Reading a nanobody interface on a cyanobacterial helix-turn-helix protein

The surface this nanobody covers is a largely nonpolar helix face, bordered by the target's N-terminal loop and by a stretch near its C-terminus that carries acidic side chains and a short strand. The target is a helix-turn-helix domain protein from Cyanophyceae.

Target sequence: MTFGVIFVKDLYKSVVNKYMGLVRLRIREYAKERGWTIKEVSERSGVVYSTLRTYARSPGLATVDVTALQKLARTFDVMMEDLIEVVEE

Starting nanobody: QVKLEESGGGLVQAGRSLRLSCAASEHLSRFSYIGWFRQAPGKERESVAVIFIRFDVTSYADSVKGRFTISRDNAKKTLYLQMNSLKPEDTAVYYCAAKYRGSRTFDSWGQGTQVTVSS

Structure prediction before any mutation:
């Protein structure tokens, strides 16, 4: 935590930039495990629904809202790094 | 618990360079993050440079960008910090620290090595 929100933002932006087009978020997987719809994930996390739909649909993100990732990790009770998948293609 | 041991600190003139090393007792792939932190007297500890191991990306504090370079040698289980163009404000105790995969915080710390930069 004291590690710094800005420092974490830089690292996650760097991951998305380095692996542009290959980064996806495991939102659908974690929601399915809990029996939640994407709308329910939005309500529980406080992340805007349209953002969640985009994240859940995207096969490869160009950018990422690190605050949204933090909220999702808390809501799913996982680490932020567990949300990120770099797909090989 | 991993043991982290820093070395390479000392007294150096402003404008000169110094290279810090951090030897780990485990392979670096055991961590999600590993990096360098520093604490000057009367100040809070701050992040200097961190590697996100799984993705091999780095981040630097703005105050050291372009001057400091973090690197690693996986075979030697060693992390490095190359510090160029040193300034008096870089004077601090430098710590190597790591976060295991699954841990919420950096909870593995070395004892620190003093870096003193004089005019």
């Amino acid at each position: 935590m004291t590690f710094g929100v800005i420092f974490v933002k830089d690292l996650y932006k760097s991951v998305v930039n380095k692996y542009m087009g290959l980064v996806r978020l495991r939102i659908r997987e974690y929601a399915k495990e809990r029996g939640w719809t994407i709308k329910e994930v939005s309500e529980r996390s406080g992340v805007v629904y349209s953002t969640l739909r985009t994240y859940a649909r995207s096969p490869g993100l160009a950018t990422v809202d690190v605050t949204a990732l933090q909220k999702l990790a808390r809501t799913f009770d996982v680490m932020m790094e567990d949300l990120i998948e770099v797909v090989e293609e | 618990q991993v043991k982290l041991e820093e070395s390479g600190g000392g007294l150096v003139q402003a404008g000169r360079s110094l290279r810090l090393s951090c030897a780990a007792s485990e392979h670096l792939s055991r961590f999600s993050y590993i990096g360098w932190f520093r604490q000057a007297p009367g100040k809070e500890r701050e992040s200097v440079a961190v590697i996100f191991i799984r993705f091999d990306v780095t981040s630097y504090a703005d105050s050291v960008k372009g001057r400091f370079t973090i690197s690693r040698d996986n075979a030697k289980k060693t992390l490095y910090l190359q510090m160029n163009s040193l300034k008096p404000e870089d004077t601090a105790v430098y710590y190597c620290a790591a976060k295991y995969r699954g841990s919420r915080t950096f909870d593995s710390w070395g004892q620190g090595t003093q870096v003193t930069v004089s005019s």

Every structure and binding outcome here comes from computation, and none has been measured. Residues are numbered sequentially along each chain, without an antibody numbering scheme. Target residues are always marked as such, and all others belong to the binder. Each round alters the parent, the best design so far, which stays in place unless a variant beats it.

1. V57 in CDR2 rests on target S14, V15 and K18, while S103 in CDR3 grazes target M79. How does V57Y+S103W compare with the parent in predicted affinity? It falls far short. No reliable binding pose emerges. Either large ring could crowd its site, and the pairing leaves open which matters.

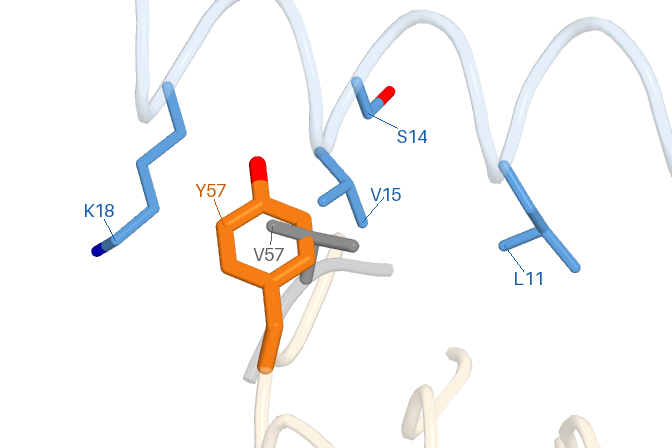
V57Y beside target L11, S14, V15 and K18, with the old side chain gray, the new one orange and the target's residues blue. These views use one predicted model apiece and draw its polar contacts as dashes; the text goes by what most predictions agree on, which may be fewer bonds.

2. S32 in CDR1 hydrogen-bonds to target E81, and F52 in CDR2 lies against target L11, Y12, V15 and E81. What does S32N+F52D do to predicted binding? It becomes much weaker. The complex has no dependable arrangement, plausibly because aspartate brings a negative charge into a greasy site beside a glutamate, though N32 may contribute.

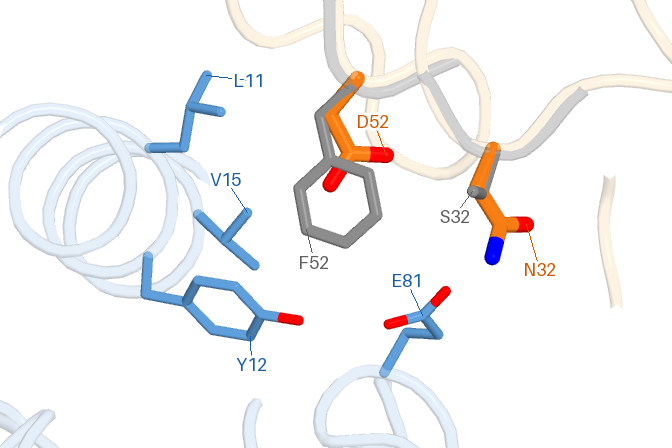
S32N+F52D laid onto the parent's pose, with target L11, Y12, V15 and E81.

3. F52V+S59Y shrinks that same phenylalanine and enlarges a CDR2 serine that sits on target F7 and L11. Is binding predicted to improve? No, it is roughly neutral. V52 keeps only target L11, and Y59 brushes target D10 and L11. F55 picks up target Y12 while V50 loses target F3. The ring at 52 appears dispensable, at least in this combination.

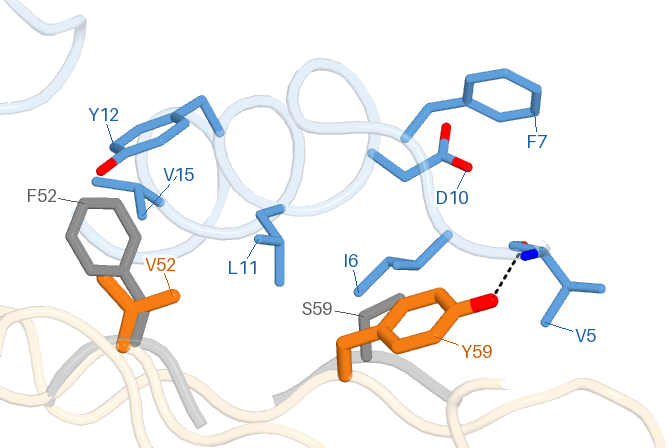
F52V+S59Y among target F7, D10, L11, Y12 and V15.

4. V57P+S59N replaces two residues on the target helix, the valine over target S14, V15 and K18 and the serine over target F7 and L11. Where does its predicted affinity stand against the parent's? Far below it. The binder finds no convincing placement. Proline restricts the backbone and removes an amide hydrogen, which could distort CDR2, but the asparagine is not tested separately.

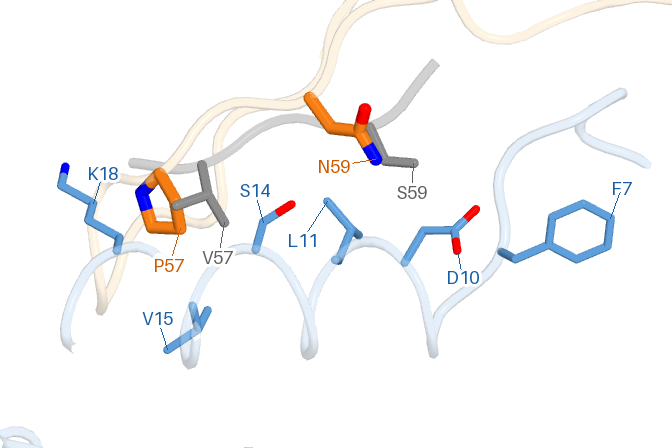
V57P+S59N along target F7, D10, L11, S14, V15 and K18.

5. R54 in CDR2 hydrogen-bonds to the backbone of target E81 and I84, despite lying near the like charge of target R26. S103 just reaches target M79. What consequence does R54W+S103F have for modelled binding? It weakens sharply. No pose is trustworthy. Tryptophan removes the charge repulsion but probably cannot reproduce arginine's backbone bonds, and F103 may add its own cost.

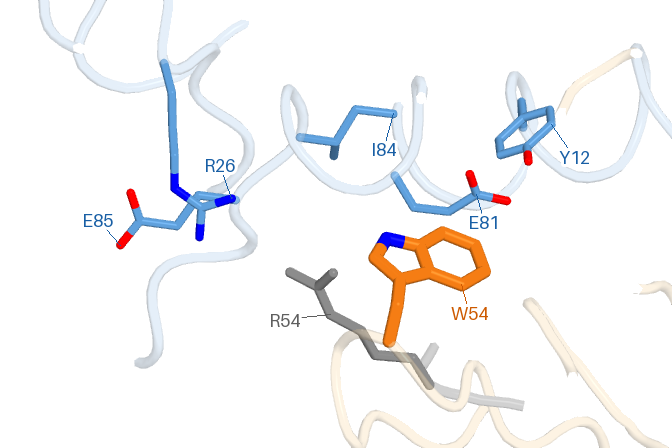
R54W near target Y12, R26, E81, I84 and E85.

6. F55 in CDR2 nestles among target V15, Y19, I84 and V86, with its backbone bonded to target K18 and Y19. F106 in CDR3 leans on target F3. Does F55L+F106W improve predicted binding? No, it makes it worse. L55 keeps the backbone bonds but stops packing against target Y19 and I84. W106 and V50 lose target F3, while Y33 gains target E81. Leucine seems to underfill the pocket, although both sites lose contact.

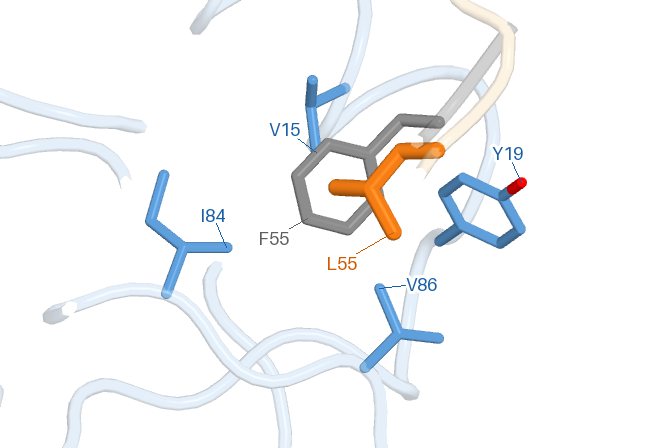
F55L with target V15, Y19, I84 and V86.

7. V50Y+F55W enlarges the CDR2 valine touching target F3 and F7, along with the phenylalanine in the pocket by target Y19. How does the variant compare in computed affinity? It falls well short of the parent. Its placement is uncertain. Both sites are already packed, so either may lack room for more bulk.

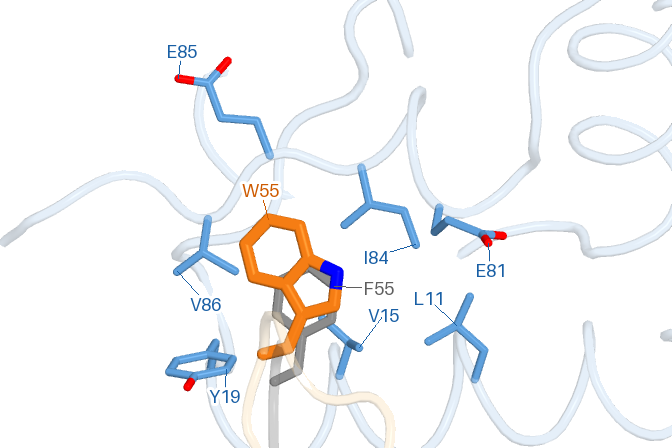
F55W amid target V15, Y19, E81, I84 and V86.

8. D56 in CDR2 holds target K18 through a salt bridge and a backbone hydrogen bond, and S59 meets target F7 and L11. What happens to predicted binding with D56W+S59Y? It becomes much weaker. No credible complex forms. Since Y59 is tolerated in round 3, suspicion falls on the bulky, uncharged tryptophan beside the lysine.

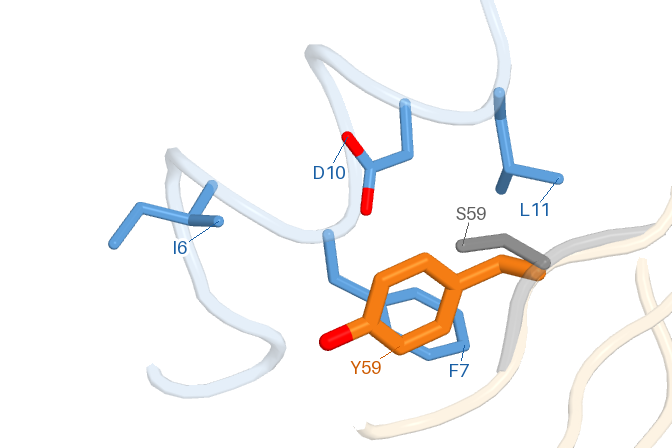
S59Y laid onto the parent's pose, with target I6, F7, D10 and L11.

9. I53 in CDR2 has no lasting contact with the target, and S103 only skims target M79. Does I53V+S103R improve predicted binding? Yes, and this variant becomes the parent. V53 still makes no steady contact and R103 still only skims, though R54 no longer sits close to target R26. Easing that repulsion might help, as might positive charge near an acidic region, but the contacts give no firm explanation.

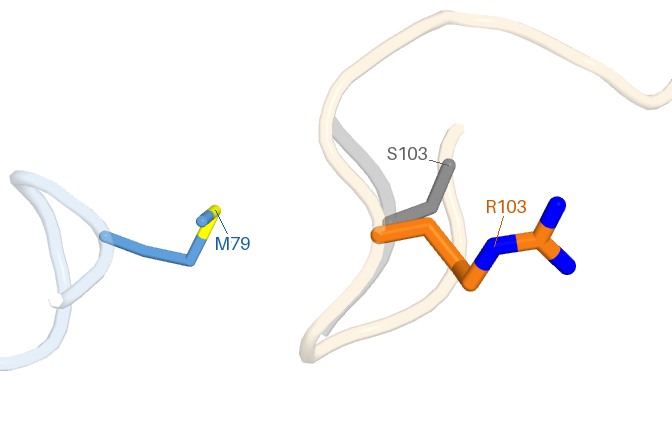
S103R next to target M79.

10. In this parent, Y33 in CDR1 touches target F3 and L11, and D56 keeps its backbone bond to target K18. How does Y33L+D56E compare in predicted affinity? It outperforms the parent, and both substitutions carry forward. L33 retains only target F3, and E56 preserves the backbone bond. S59 loses a hydrogen bond to target D10, and R54 returns close to target R26. These contacts do not account for the gain.

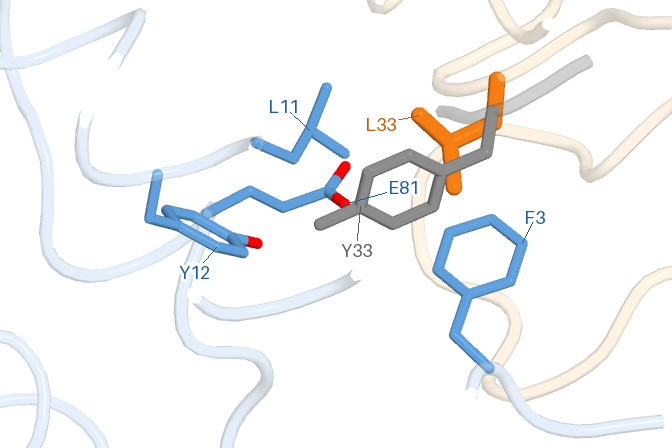
Y33L with target F3, L11, Y12 and E81.

11. L33 now rests on target F3, and F52 on target L11, Y12, V15 and E81. What effect does L33Y+F52Y have on modelled binding? It becomes far weaker. There is no reliable pose to inspect. Earlier parents bind with Y33 in the models, so the likelier problem is the added hydroxyl at 52, which may find neither space nor a partner.

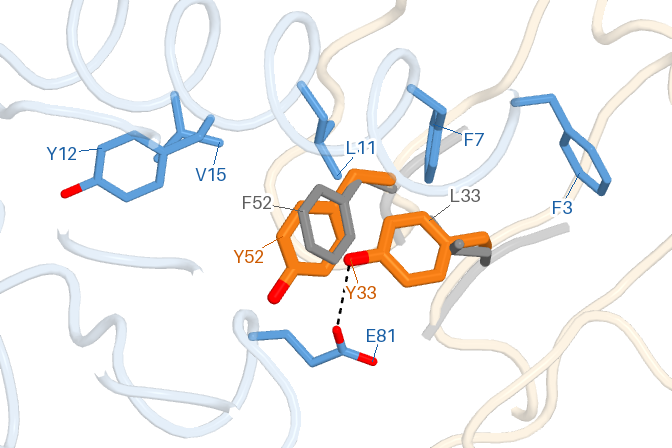
L33Y+F52Y near target F3, F7, L11, Y12, V15 and E81.

12. V50 contacts target F3, while R54 bonds to the backbone of target E81 and I84. Does V50I+R54Y improve predicted binding? No, it makes it much worse. Y54 loses both bonds and only brushes target V86. I50 moves to target F7, framework F37 loses target F3, and S32 packs against target E81. The missing backbone bonds are a likely cause, consistent with round 5, though I50 could share the blame.

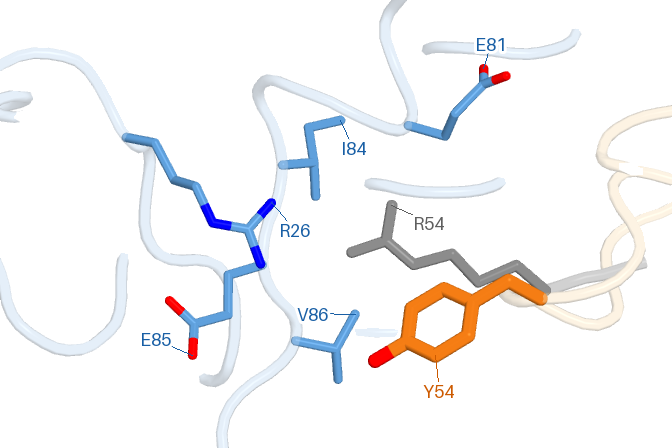
R54Y beside target R26, E81, I84, E85 and V86.

13. F55L+F106P changes the ring held by target V15, Y19, I84 and V86 and the ring lying on target F3. How does predicted affinity compare with the parent's? It falls far short. The binder has no well-defined position. As in round 6, two aromatic contacts change together, so an underfilled pocket at 55 is plausible but unproven.

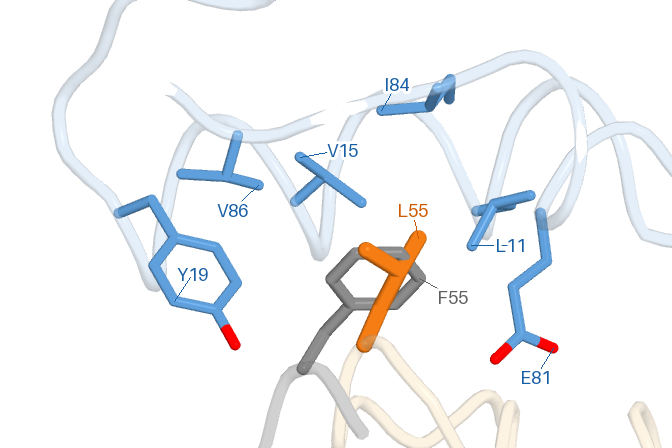
F55L surrounded by target L11, V15, Y19, E81, I84 and V86.

14. F52 still spans target L11, Y12, V15 and E81, and E56 makes a backbone bond to target K18. What does F52L+E56D do to predicted binding? It becomes stronger, giving a new parent. L52 covers target L11 and Y12, and the restored D56 keeps the bond. V50 gains target L11 and F55 gains target E81, although K99 in CDR3 loses its salt bridge to target E81. A smaller nonpolar residue at 52 may let its neighbours settle closer, but the reversion could also contribute.

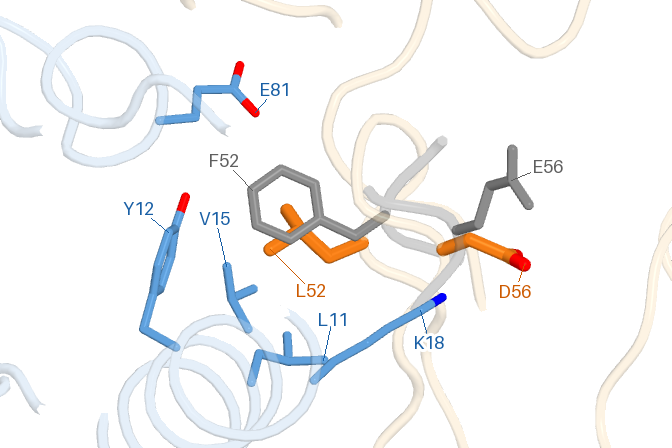
F52L+E56D with target L11, Y12, V15, K18 and E81.

15. S32 hydrogen-bonds to target E81, and R54 to the backbone of target E81 and I84. Does S32Y+R54S improve computed binding? No, it makes it worse. Y32 bonds to target Y12 and packs against target M79 and E81, and R101 in CDR3 gains a salt bridge to target D82. However, S54 bonds only to target E81, and V50 loses target L11. The new contacts apparently fail to replace arginine's reach to the strand.

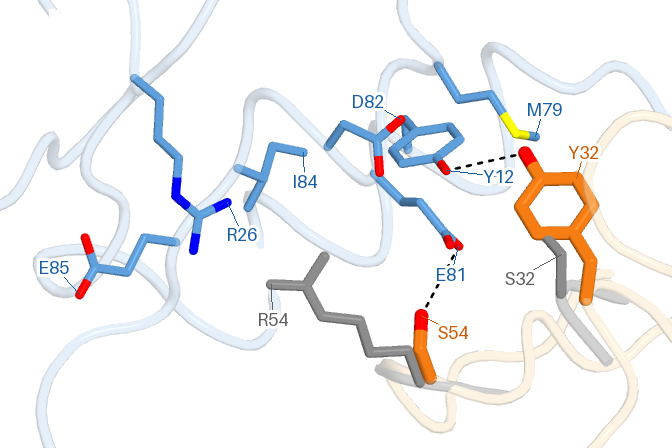
S32Y+R54S among target Y12, R26, M79, E81, D82 and I84.

16. S59 lies on target F7 and L11, and F106 on target F3. How does S59G+F106P compare in predicted affinity? It matches the parent closely, without replacing it. G59 makes only glancing contact and P106 none that lasts, but the pose shifts, bringing K99 onto target F3 and W109 onto target M1. These contacts may compensate. That P106 is tolerated here points further toward L55 as the problem in round 13.

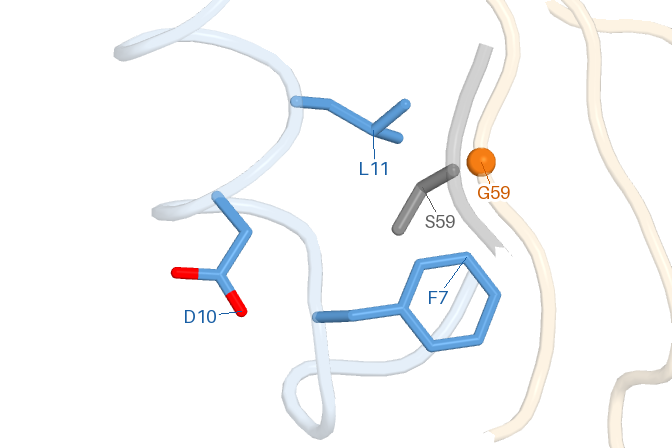
S59G over target F7, D10 and L11.

17. L52 covers target L11 and Y12, and V57 now touches target L11, S14 and V15. What consequence does L52V+V57P have for predicted binding? It becomes much weaker. No convincing pose remains. V52 is tolerated in round 3, whereas both variants with P57 fare badly, which implicates the proline.

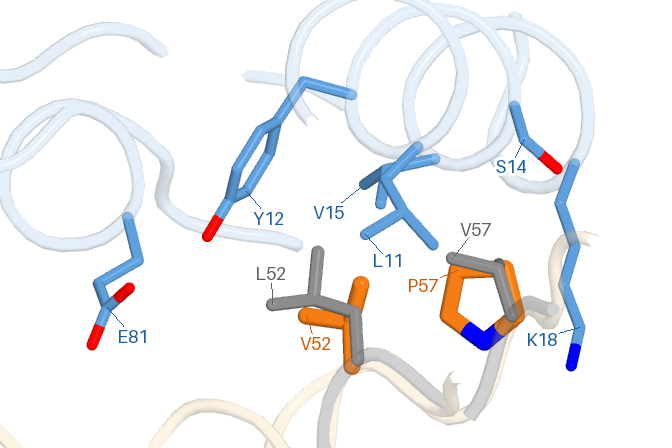
L52V+V57P against target L11, Y12, S14, V15, K18 and E81.

18. L33 lightly touches target F3 and L11, while F55 contacts target V15, Y19, E81, I84 and V86. Does L33V+F55G improve predicted binding? No, it makes it far worse. The complex cannot be placed with confidence. Glycine would empty the pocket and loosen the loop, probably a greater loss than trimming L33.

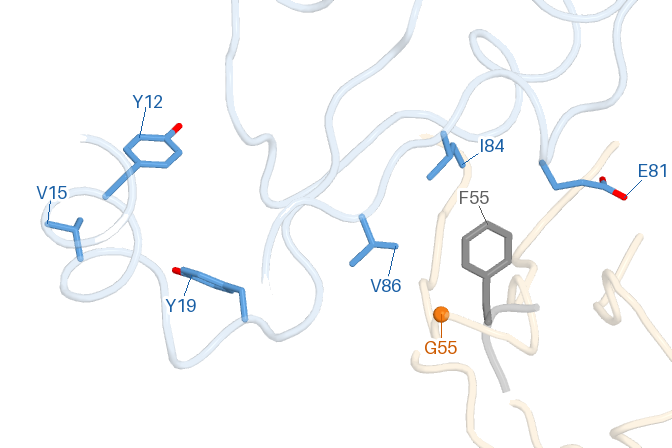
F55G with target Y12, V15, Y19, E81, I84 and V86.

The best design is the one from round 14, carrying Y33L+F52L+I53V+S103R, with D56 back as it began. It is predicted to bind far better than the starting nanobody, and its interface is modelled with confidence.

Final nanobody: QVKLEESGGGLVQAGRSLRLSCAASEHLSRFSLIGWFRQAPGKERESVAVILVRFDVTSYADSVKGRFTISRDNAKKTLYLQMNSLKPEDTAVYYCAAKYRGRRTFDSWGQGTQVTVSS

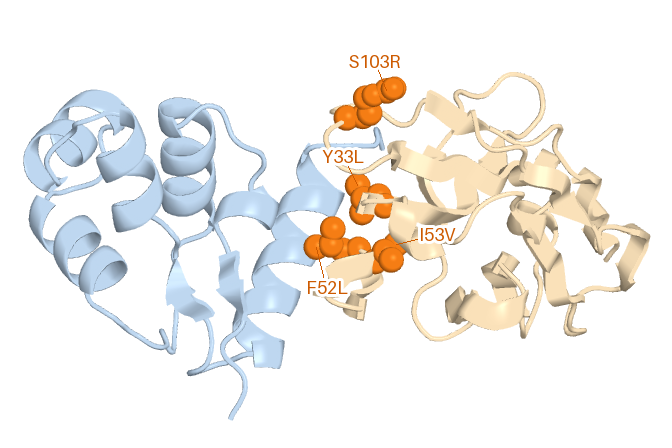
The whole final complex, with the target pale blue, the binder pale orange and the side chains that differ from the start as orange spheres.

For this target, the predictions favor an interface carried by CDR2, though the paired substitutions make each preference an inference. The pocket formed by target V15, Y19, I84 and V86 suits phenylalanine at 55, and every variant with a smaller or larger residue there fares worse. Position 54 favors arginine, which reaches the backbone of target E81 and I84 even at the price of lying near target R26.

Along the helix, the models favor compact nonpolar side chains: valine at 50 and 57, and leucine at 52 over target L11 and Y12. Either acidic residue fits at 56, where the backbone bonds to target K18. Around the edges, S32 and R101 give target E81 polar partners, R104 rests on target M79, and framework S47 joins F106 on target F3. Positions 59 and 106 tolerate some change, while L33, V53 and R103 accompany gains that their contacts do not explain.

The predictions argue against aspartate or tyrosine at 52, proline at 57, and aromatic rings at 50, 54, 56, 57 or 103. They favor keeping R54 and F55 and fitting modest side chains around them.